Q: Which surface of the target does this binder cover?

A: The target is a DNA-binding transcriptional regulator from Sediminibacillus, an XRE-family helix-turn-helix domain. The antibody Fv covers a mostly helical, strongly basic face: Arg20, Arg22, Arg25 and Arg29, with Ser19, Gln23, Leu26, His27 and Gln28 among them. A smaller, partly acidic patch lies beside it, around Glu66, Ala67, Leu68 and Asp69.

Q: Here are the sequences, with each chain numbered sequentially from its first residue.
Target: MITVAYQSRDVYFLKTFGSRLRQYRLHQRMTQEELAELAGFSRSYYTEIETGKRNISLLNIRRLAEALDIPVKDLFDFPFE
Starting design, VH and VL: VH: EVQLVESGGGLVQPGGSLRLSCAASEFTDDDNYTSWVRQAPGKGLEWVSVIYDDGSTNYADSVKGRFTISRDSSKNTLYLQMNSLRAEDTAVYYCARGDVKEYEDYWGQGTLVTVSS VL: DIQMTQPPSPLFASVGDRVTITCRASQSIRSRVAWYQQKPGKAPKLLIYKASNLESGVPSRFSGSGSETEFTLTISSLQPDDFATYYCQQYRGLTTTFGQGTKVEIK

In silico complex, binder last:
């Protein structure tokens, strides 16, 4: 099995994305389970995204944006390099 | 049941500063957020700012760069630092807490801020 | 910003009337709407969230409906305690806006 080692800036990016996702979820008054269901994910898979522990596909990012009813670009409205 | 008590309101001149506090009666864990909402005399409600349980914040455009929401290390007291105050900031300021897991919404009694020369 | 528009205030009604208050969003917000009741000198009280979900402890005579841009709060049989101002609130995205309020007054 081959694993990809993430650099510190990659870990920072994934955690910052997860934090931004969490802000949208809380603002829209959804539990992790509710948003996971809307996006077609398991609760555990969603929790790993929100805590920065999972690098997800572009299509899964689109599913999150659709579930939140926001433009995809808004999930990336945070400082990063 | 969470009780919220605002304080720090008063009379201040345009361009001045004021710091509001919101004390919560009990600790709430995760999946919550706390907001400032204001109401000018005889007018409707206007959202001002929010702080989430991880410490991240957001602001209404009308107050960006002038107001700062924060909380103390215990997370039981919320603050709103208001700088460069204008007459249109005159309002009763409420703090409100949302609990996403229980779909609960708690409001304080409000504190009046008057910006007048 | 997403603007929320409520009908002109006041709305006059009698005890026992069916009262309907509307709220229109300037763009689609799906069901990200809450309704609040406010009495003079008091903080707002949450009645409805997600357009139609009744908050715990709110009398069943209150109901909400609508989606996308058009929303209603209905009081099936107005009681004396229901004379108040009602605000709709959108919470799509990371900002929120309230309607200007609809005051329900005794006829």
């Amino acid at each position: 099995m081959i694993t990809v080692a993430y650099q510190s800036r990659d870990v920072y990016f994934l955690k910052t994305f997860g934090s931004r996702l969490r802000q949208y979820r809380l603002h829209q008054r959804m539990t992790q389970e509710e948003l996971a269901e809307l996006a077609g994910f398991s609760r555990s898979y969603y929790t790993e995204i929100e805590t920065g522990k999972r690098n997800i596909s572009l299509l899964n990012i689109r599913r999150l944006a659709e579930a939140l009813d926001i433009p995809v670009k808004d999930l990336f409205d945070f400082p990063f390099e | 049941e969470v009780q919220l008590v605002e304080s720090g309101g008063g009379l201040v001149q345009p361009g001045g500063s004021l710091r509001l506090s919101c004390a919560a009666s009990e600790f709430t864990d995760d999946d919550n957020y706390t907001s400032w909402v204001r109401q000018a005399p005889g007018k409707g409600l206007e959202w001002v700012s929010v702080i989430y349980d991880d410490g991240s914040t957001n602001y209404a455009d009308s107050v960006k760069g002038r107001f700062t929401i924060s909380r103390d290390s215990s997370k039981n007291t919320l603050y709103l630092q208001m700088n460069s105050l204008r007459a249109e900031d005159t309002a009763v300021y409420y703090c409100a807490r949302g609990d996403v897991k229980e779909y609960e919404d708690y409001w304080g009694q409000g504190t009046l801020v008057t910006v007048s020369s | 910003d997403i603007q929320m528009t409520q009908p002109p205030s006041p709305l006059f009604a009698s005890v026992g009337d069916r009262v309907t208050i509307t709220c229109r969003a300037s763009q689609s917000i799906r069901s990200r709407v809450a309704w609040y009741q406010q009495k003079p000198g008091k903080a707002p009280k949450l009645l409805i969230y997600k357009a139609s979900n009744l908050e715990s402890g709110v009398p069943s005579r209150f109901s909400g409906s609508g989606s996308e841009t058009e929303f209603t709060l209905t009081i099936s049989s107005l009681q004396p305690d229901d004379f108040a101002t009602y605000y709709c609130q959108q919470y799509r995205g990371l900002t929120t806006t309230f309607g200007q309020g609809t005051k329900v007054e005794i006829k």
How do the two chains share that surface, and what do the verdicts rest on?

A: VH brings acids to the arginines: Asp31 forms salt bridges with target Arg22 and Arg25, and Asp53 with Arg22. VH Tyr33, Tyr52 and Val100 cover target Leu26. VL Tyr91 and Leu94 lie along the stretch near target His27, while VL Arg30 and Arg92 pair with target Asp69. The structures are modelled, and each verdict on binding comes from scoring those modelled interfaces, not from measurement.

Q: Start with VH Asp54, in CDR-H2, which hydrogen-bonds to target Ser19. What does D54N do?

A: Predicted binding is improved, so this mutant becomes the running best. Asn54 keeps the hydrogen bond to Ser19 and adds one to that residue's backbone, while nearby VH Ser56 loses its hydrogen bond to target Gln23. The likely reason is that a neutral, polar amide suits Ser19 better than a carboxylate does.

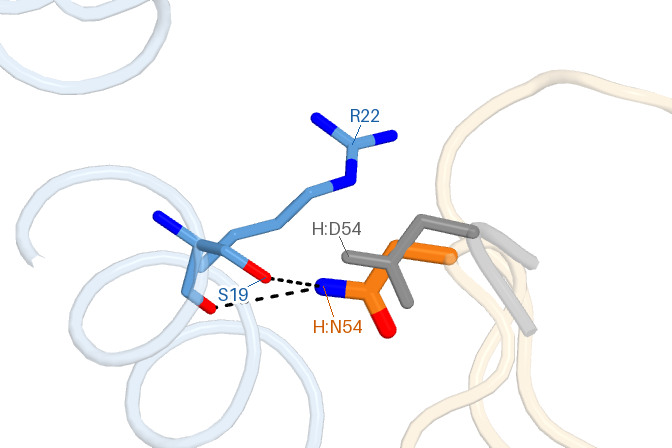
VH D54N beside target Ser19 and Arg22, with the old side chain in gray, the new one in orange and the target in blue. Each close-up shows one of several predicted models, with close polar atoms joined by dashes; a bond that most other predictions lack is treated as absent in the text.

Q: Next, four changes together: D31G in CDR-H1 and Y103Q in CDR-H3 of VH, with R92Y and T96D in CDR-L3 of VL. How does that mutant fare?

A: It comes out behind in the prediction, and D54N alone stays the running best. Gly31 has no side chain to reach target Arg22 and Arg25, so both salt bridges vanish. VH Gln103 loses the tyrosine's hydrogen bond to target Glu34. VL Tyr92 still hydrogen-bonds to the backbone of target Asp69 but gives up arginine's salt bridge, and VL Asp96 trades contact with target His27 for a hydrogen bond to it. Lost charge pairing probably contributes, though the four changes cannot be separated.

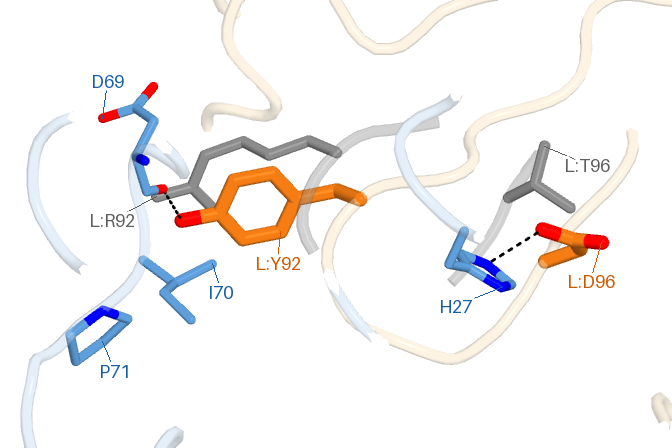
VL R92Y and T96D, near target His27, Asp69, Ile70 and Pro71.

Q: Y103Q again in VH, now with T34M in CDR-H1, plus R92H and G93S in CDR-L3 of VL?

A: This one is superior by the score and becomes the running best. VL His92 loses arginine's salt bridge with target Asp69, yet it hydrogen-bonds to that residue's side chain and backbone, and its own backbone bonds to target Gln28. The backbone of VL Ser93 now bonds to target His27, as that of VL Thr95 did before. VH Gln103 bonds to the backbone of target Arg29, and VH Met34 has no steady contact. Histidine's polar ring may suit this spot, but the gain belongs to the group.

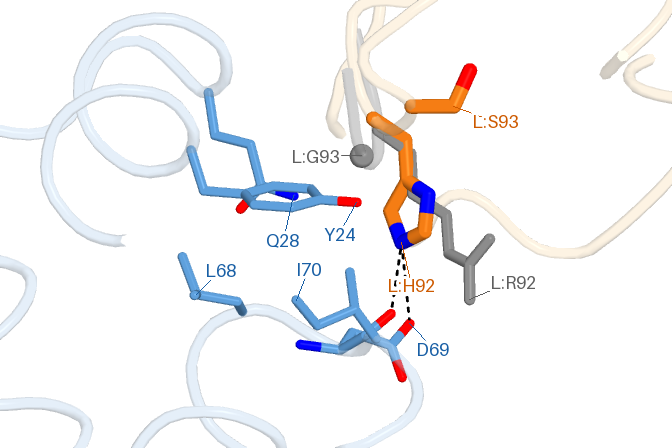
VL R92H and G93S, near target Tyr24, Gln28, Leu68, Asp69 and Ile70.

Q: VH Tyr33, in CDR-H1, lies against target Leu26 and hydrogen-bonds to target Arg29. What if it is Y33V?

A: Predicted binding is reduced, and the running best is kept. Val33 still touches Leu26 but cannot make the hydrogen bond to Arg29. Elsewhere, VL His92 loses its bond to the target Asp69 side chain and VL Thr96 its contact with target His27, while VL Tyr36 gains a bond to Arg29. Valine is smaller and has no hydroxyl, which probably explains the cost.

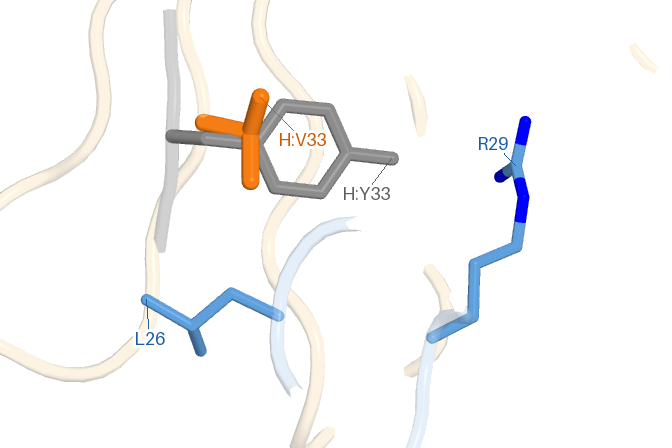
VH Y33V, near target Leu26 and Arg29.

Q: And D31E in VH, which lengthens the acid facing Arg22 and Arg25?

A: Predicted binding is unchanged, so the running best stays. Glu31 keeps both salt bridges and the contact with target Leu26, though it also comes near target Glu50, a like charge. VH Tyr33 loses its hydrogen bond to target Arg29 while VL Tyr36 gains one. The simplest reading is that the negative charge matters here more than its exact reach.

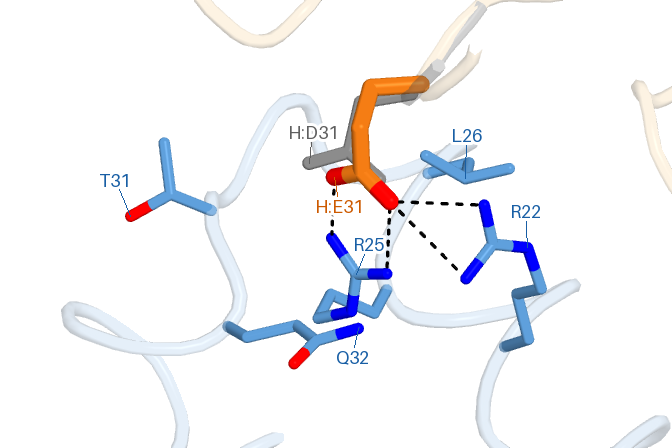
VH D31E, near target Arg22, Arg25, Leu26, Thr31 and Gln32.

Q: Now D31E with D29I and Y33E, all in CDR-H1 of VH, and T96D in CDR-L3 of VL?

A: This mutant falls far behind in the prediction, and the running best is retained. Glu31 no longer reaches the target at all, so its salt bridges are gone. VH Glu33 bonds to target His27 but loses Leu26, and VH Tyr52 also lets go of both residues. VL Asp96 bonds to His27, and VH Ile29 finds no steady partner. D31E was neutral alone, so the harm likely involves the other changes; a charged residue in place of an aromatic one beside Leu26 is a plausible part of it.

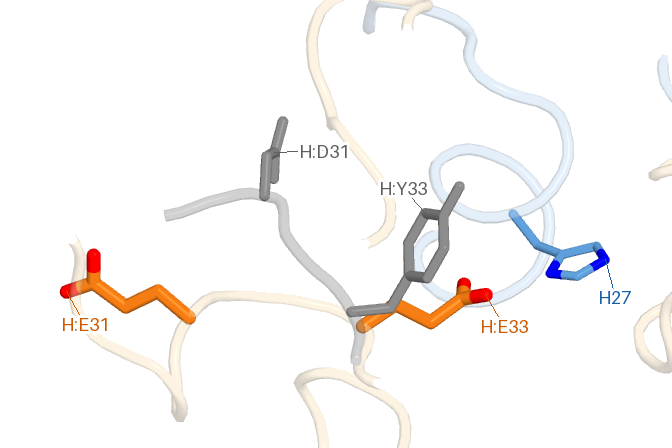
VH D31E and Y33E, near target His27, with the old binder laid onto the new pose.

Q: Another group: T28S in CDR-H1, S56L in CDR-H2 and G98T in CDR-H3 of VH, with T96S in CDR-L3 of VL?

A: It comes out ahead in the prediction and is the new running best. VH Leu56 touches target Ser19 as well as Gln23, where serine met only Gln23. VL Ser96 hydrogen-bonds to target His27, VH Thr98 grazes Arg29, and VH Ser28 stays clear of the target. Nearby, VH Asp105 gains a salt bridge with Arg29 and VH Tyr33 now meets His27, although Tyr33's bond to Arg29 is lost. Leucine's larger surface is a reasonable source of some gain, but no single change can claim it.

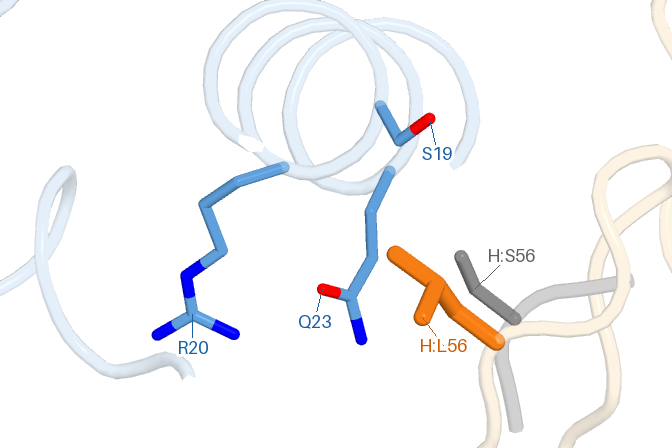
VH S56L, near target Ser19, Arg20 and Gln23.

Q: On that background, Y33V and N54D in VH with S93N and S96T in VL?

A: The mutant is inferior by the score, and the running best is unchanged. VH Val33 keeps target Leu26 but loses His27. VH Asp54 drops the bond to the Ser19 backbone and most of its contact with Arg22. VL Asn93 keeps its backbone bond to His27, while VL Thr96 loses the one serine made. The smaller side chain at VH 33 and the acid at VH 54 both fit the earlier pattern, though their shares are unknown.

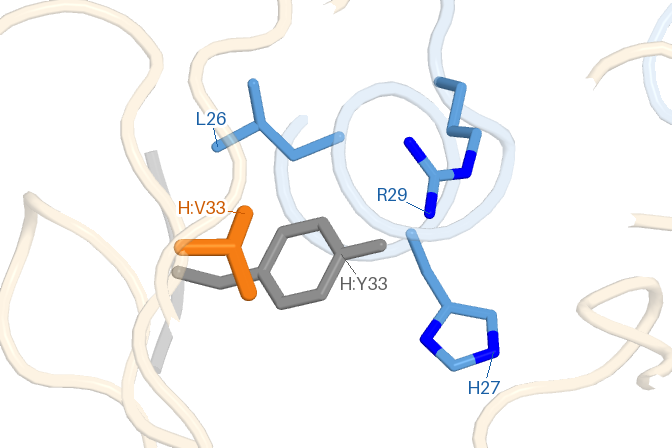
VH Y33V, near target Leu26, His27 and Arg29.

Q: VL Tyr91, in CDR-L3, spans target His27, Gln28 and Arg29. Does it need its hydroxyl, or is Y91F enough?

A: Predicted binding holds level, and the running best stays. Phe91 touches the same three residues. VL Lys50 gains contacts with target Arg29 and Glu34, while VL His92 loses its bond to the Asp69 side chain. The aromatic ring seems to be what counts, with the hydroxyl dispensable.

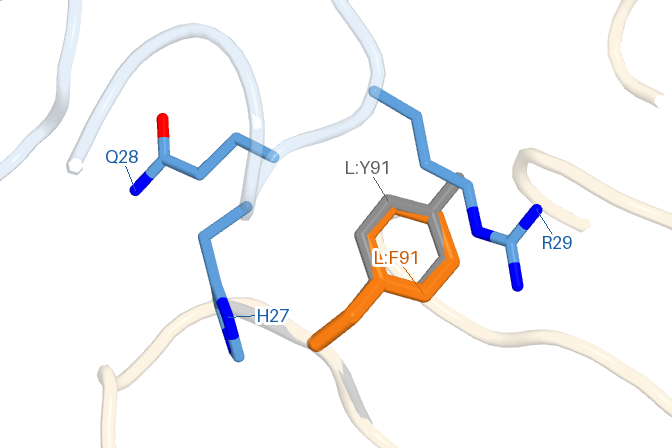
VL Y91F, near target His27, Gln28 and Arg29.

Q: Does D31E in VH behave any differently on this newer background?

A: No, it scores about the same as the running best, which is kept. Glu31 holds its salt bridges with target Arg22 and Arg25, again close to Glu50. It gives up contact with Leu26, as does VH Tyr52. Either acid appears to serve the arginines.

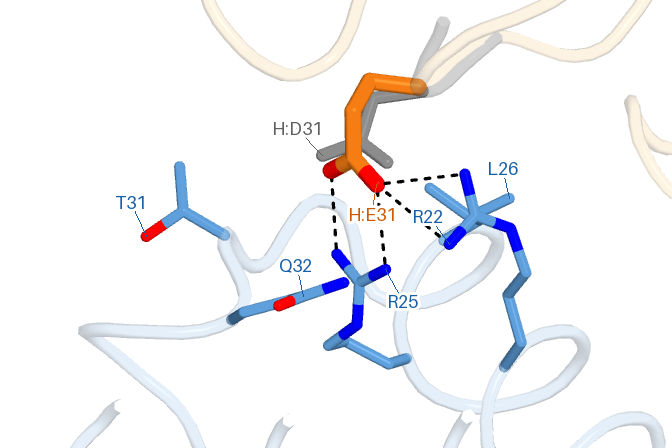
VH D31E on the newer background, near target Arg22, Arg25, Leu26, Thr31 and Gln32.

Q: What about S93V in CDR-L3 of VL?

A: There is no real difference in predicted binding, and the running best remains. The backbone of residue 93 still bonds to target His27, while VL Arg30 loses a bond to the backbone of Ala67. Since the backbone makes the contact, the side chain probably matters little.

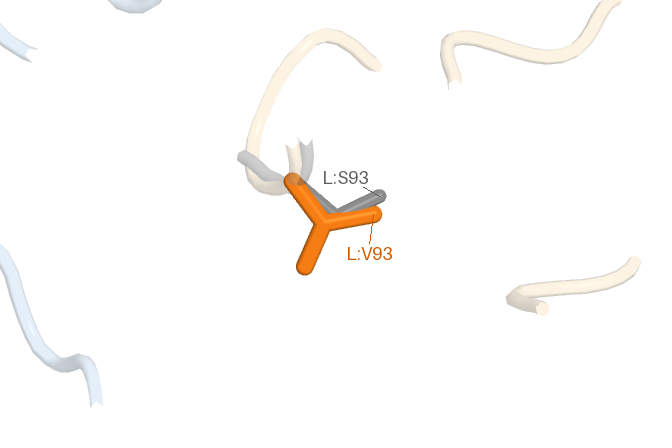
VL S93V, with no target residue close enough to be drawn.

Q: Then a bolder set: Y52G and N54H in CDR-H2 and V100W in CDR-H3 of VH, with Y91E in CDR-L3 of VL?

A: Predicted binding is greatly reduced, so the running best stands. VH Gly52 loses tyrosine's contacts with target Leu26 and His27. VH His54 touches Ser19 but not its backbone, and VH Trp100 keeps Leu26 and Arg29 while losing Met30. VL Glu91 gains a salt bridge with Arg29 but leaves His27 and Gln28. VH Asp31 also loses its bridge to Arg25. Losing two aromatic side chains at once is a likely cause, and the new salt bridge does not make up for it.

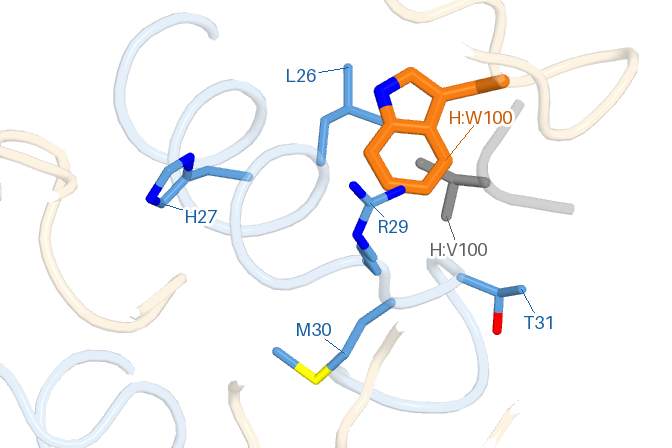
VH V100W, near target Leu26, His27, Arg29, Met30 and Thr31.

Q: N58Q in CDR-H2 and D105R in CDR-H3 of VH, with R32Y in CDR-L1 and L94V in CDR-L3 of VL?

A: This mutant ranks behind the running best, which is carried on. VH Arg105 swaps a salt bridge with target Arg29 for a like charge. VL Tyr32 still touches Gln28 but loses arginine's hydrogen bonds to Gln28 and to the backbones of Ala67 and Leu68. VL Val94 keeps leucine's contacts, and VH Gln58 adds only marginal ones. Charge repulsion at Arg29 probably hurts, but the blame cannot be divided.

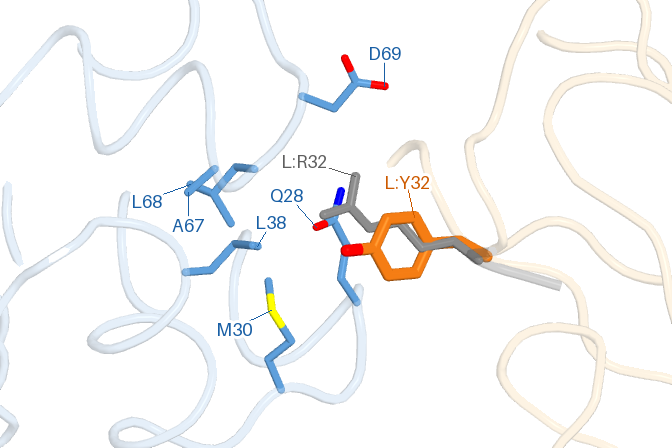
VL R32Y, near target Gln28, Met30, Leu38, Ala67, Leu68 and Asp69.

Q: Four changes within VH: N32D in CDR-H1, and D53E, T57V and N58A in CDR-H2?

A: The prediction puts it below the running best, which does not change. Contacts at the four altered positions hardly move: Glu53 keeps the salt bridge with target Arg22, and the others were marginal or absent already. What disappears is VH Asn54's hold on Ser19 and Arg22. That may be the cost, but the contacts do not show which change causes it.

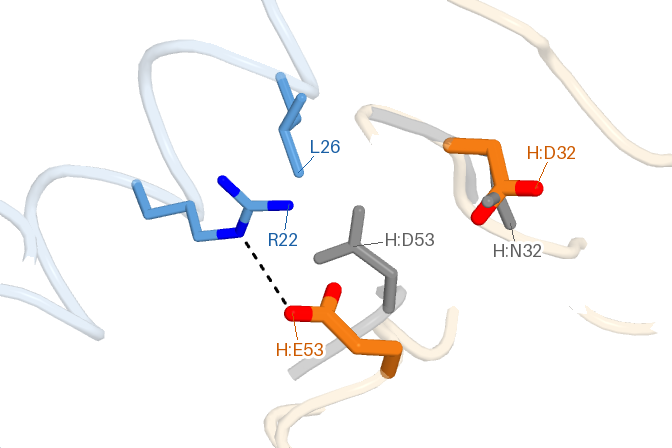
VH D53E and N32D, near target Arg22 and Leu26.

Q: And Y91R in VL, alone?

A: Predicted binding is reduced, and the running best is kept. Arg91 hydrogen-bonds to target His27 but loses the broad contact with Gln28 and Arg29. VL Tyr36 and His92 each lose a bond too, while VL Lys50 gains some. Since phenylalanine is tolerated here, the missing aromatic ring is the likely reason.

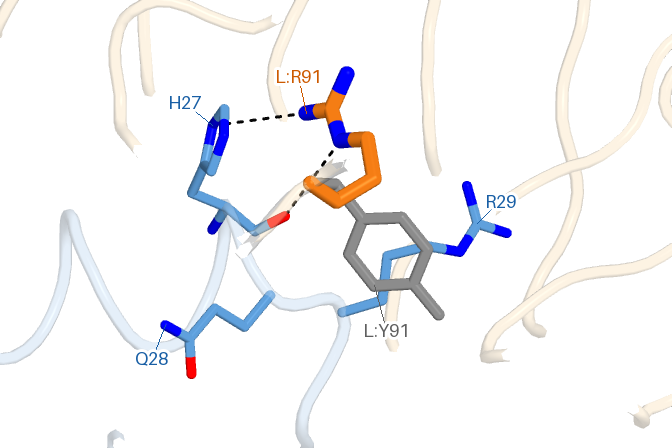
VL Y91R, near target His27, Gln28 and Arg29.

Q: Which design is best overall, and how does it differ from the start?

A: It is the mutant that brought in VH S56L, and it scores far better than the start. In all, VH carries T28S, T34M, D54N, S56L, G98T and Y103Q, and VL carries R92H, G93S and T96S.
Best design, VH and VL: VH: EVQLVESGGGLVQPGGSLRLSCAASEFSDDDNYMSWVRQAPGKGLEWVSVIYDNGLTNYADSVKGRFTISRDSSKNTLYLQMNSLRAEDTAVYYCARTDVKEQEDYWGQGTLVTVSS VL: DIQMTQPPSPLFASVGDRVTITCRASQSIRSRVAWYQQKPGKAPKLLIYKASNLESGVPSRFSGSGSETEFTLTISSLQPDDFATYYCQQYHSLTSTFGQGTKVEIK

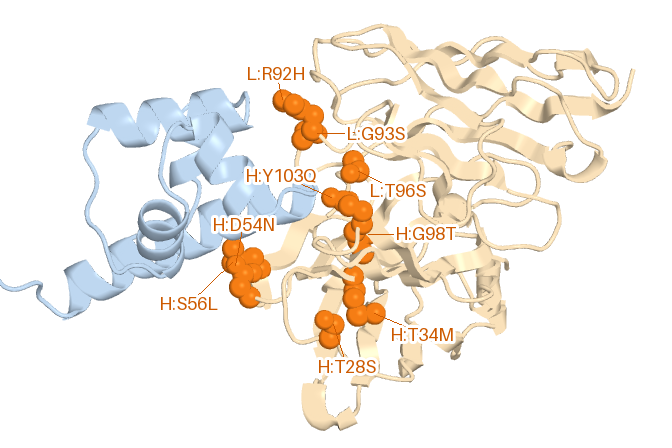
The whole final complex, target in pale blue and binder in pale orange, with the side chains that differ from the start as orange spheres.

Q: So what does this target want from a binder?

A: The predictions favor acids facing the arginines. At VH 31, aspartate and glutamate serve equally well. VH Asp53 and Asp105 pair with Arg22 and Arg29, and an arginine at 105 appears only in a losing group.

Around Leu26 and His27 they favor aromatic side chains. VH 33 wants tyrosine: valine loses alone, and glutamate sits in a much weaker group. VL 91 takes tyrosine or phenylalanine but not arginine, and glutamate there also comes with a heavy loss. VH Tyr52 looks important, though its removal was never tested alone.

Near Ser19, asparagine at VH 54 is the clearest single gain, and leucine at VH 56 is promising but came in a group. On the VL side, Arg32 and His92 offer polar contacts to Gln28 and the patch around Asp69, again judged only in groups. VL 93 works through its backbone, so serine and valine are interchangeable.

What to avoid, then, is positive charge against Arg29, and trading an aromatic contact for a lone hydrogen bond or salt bridge. All of this is computed guidance; whether any of these designs really binds is unknown.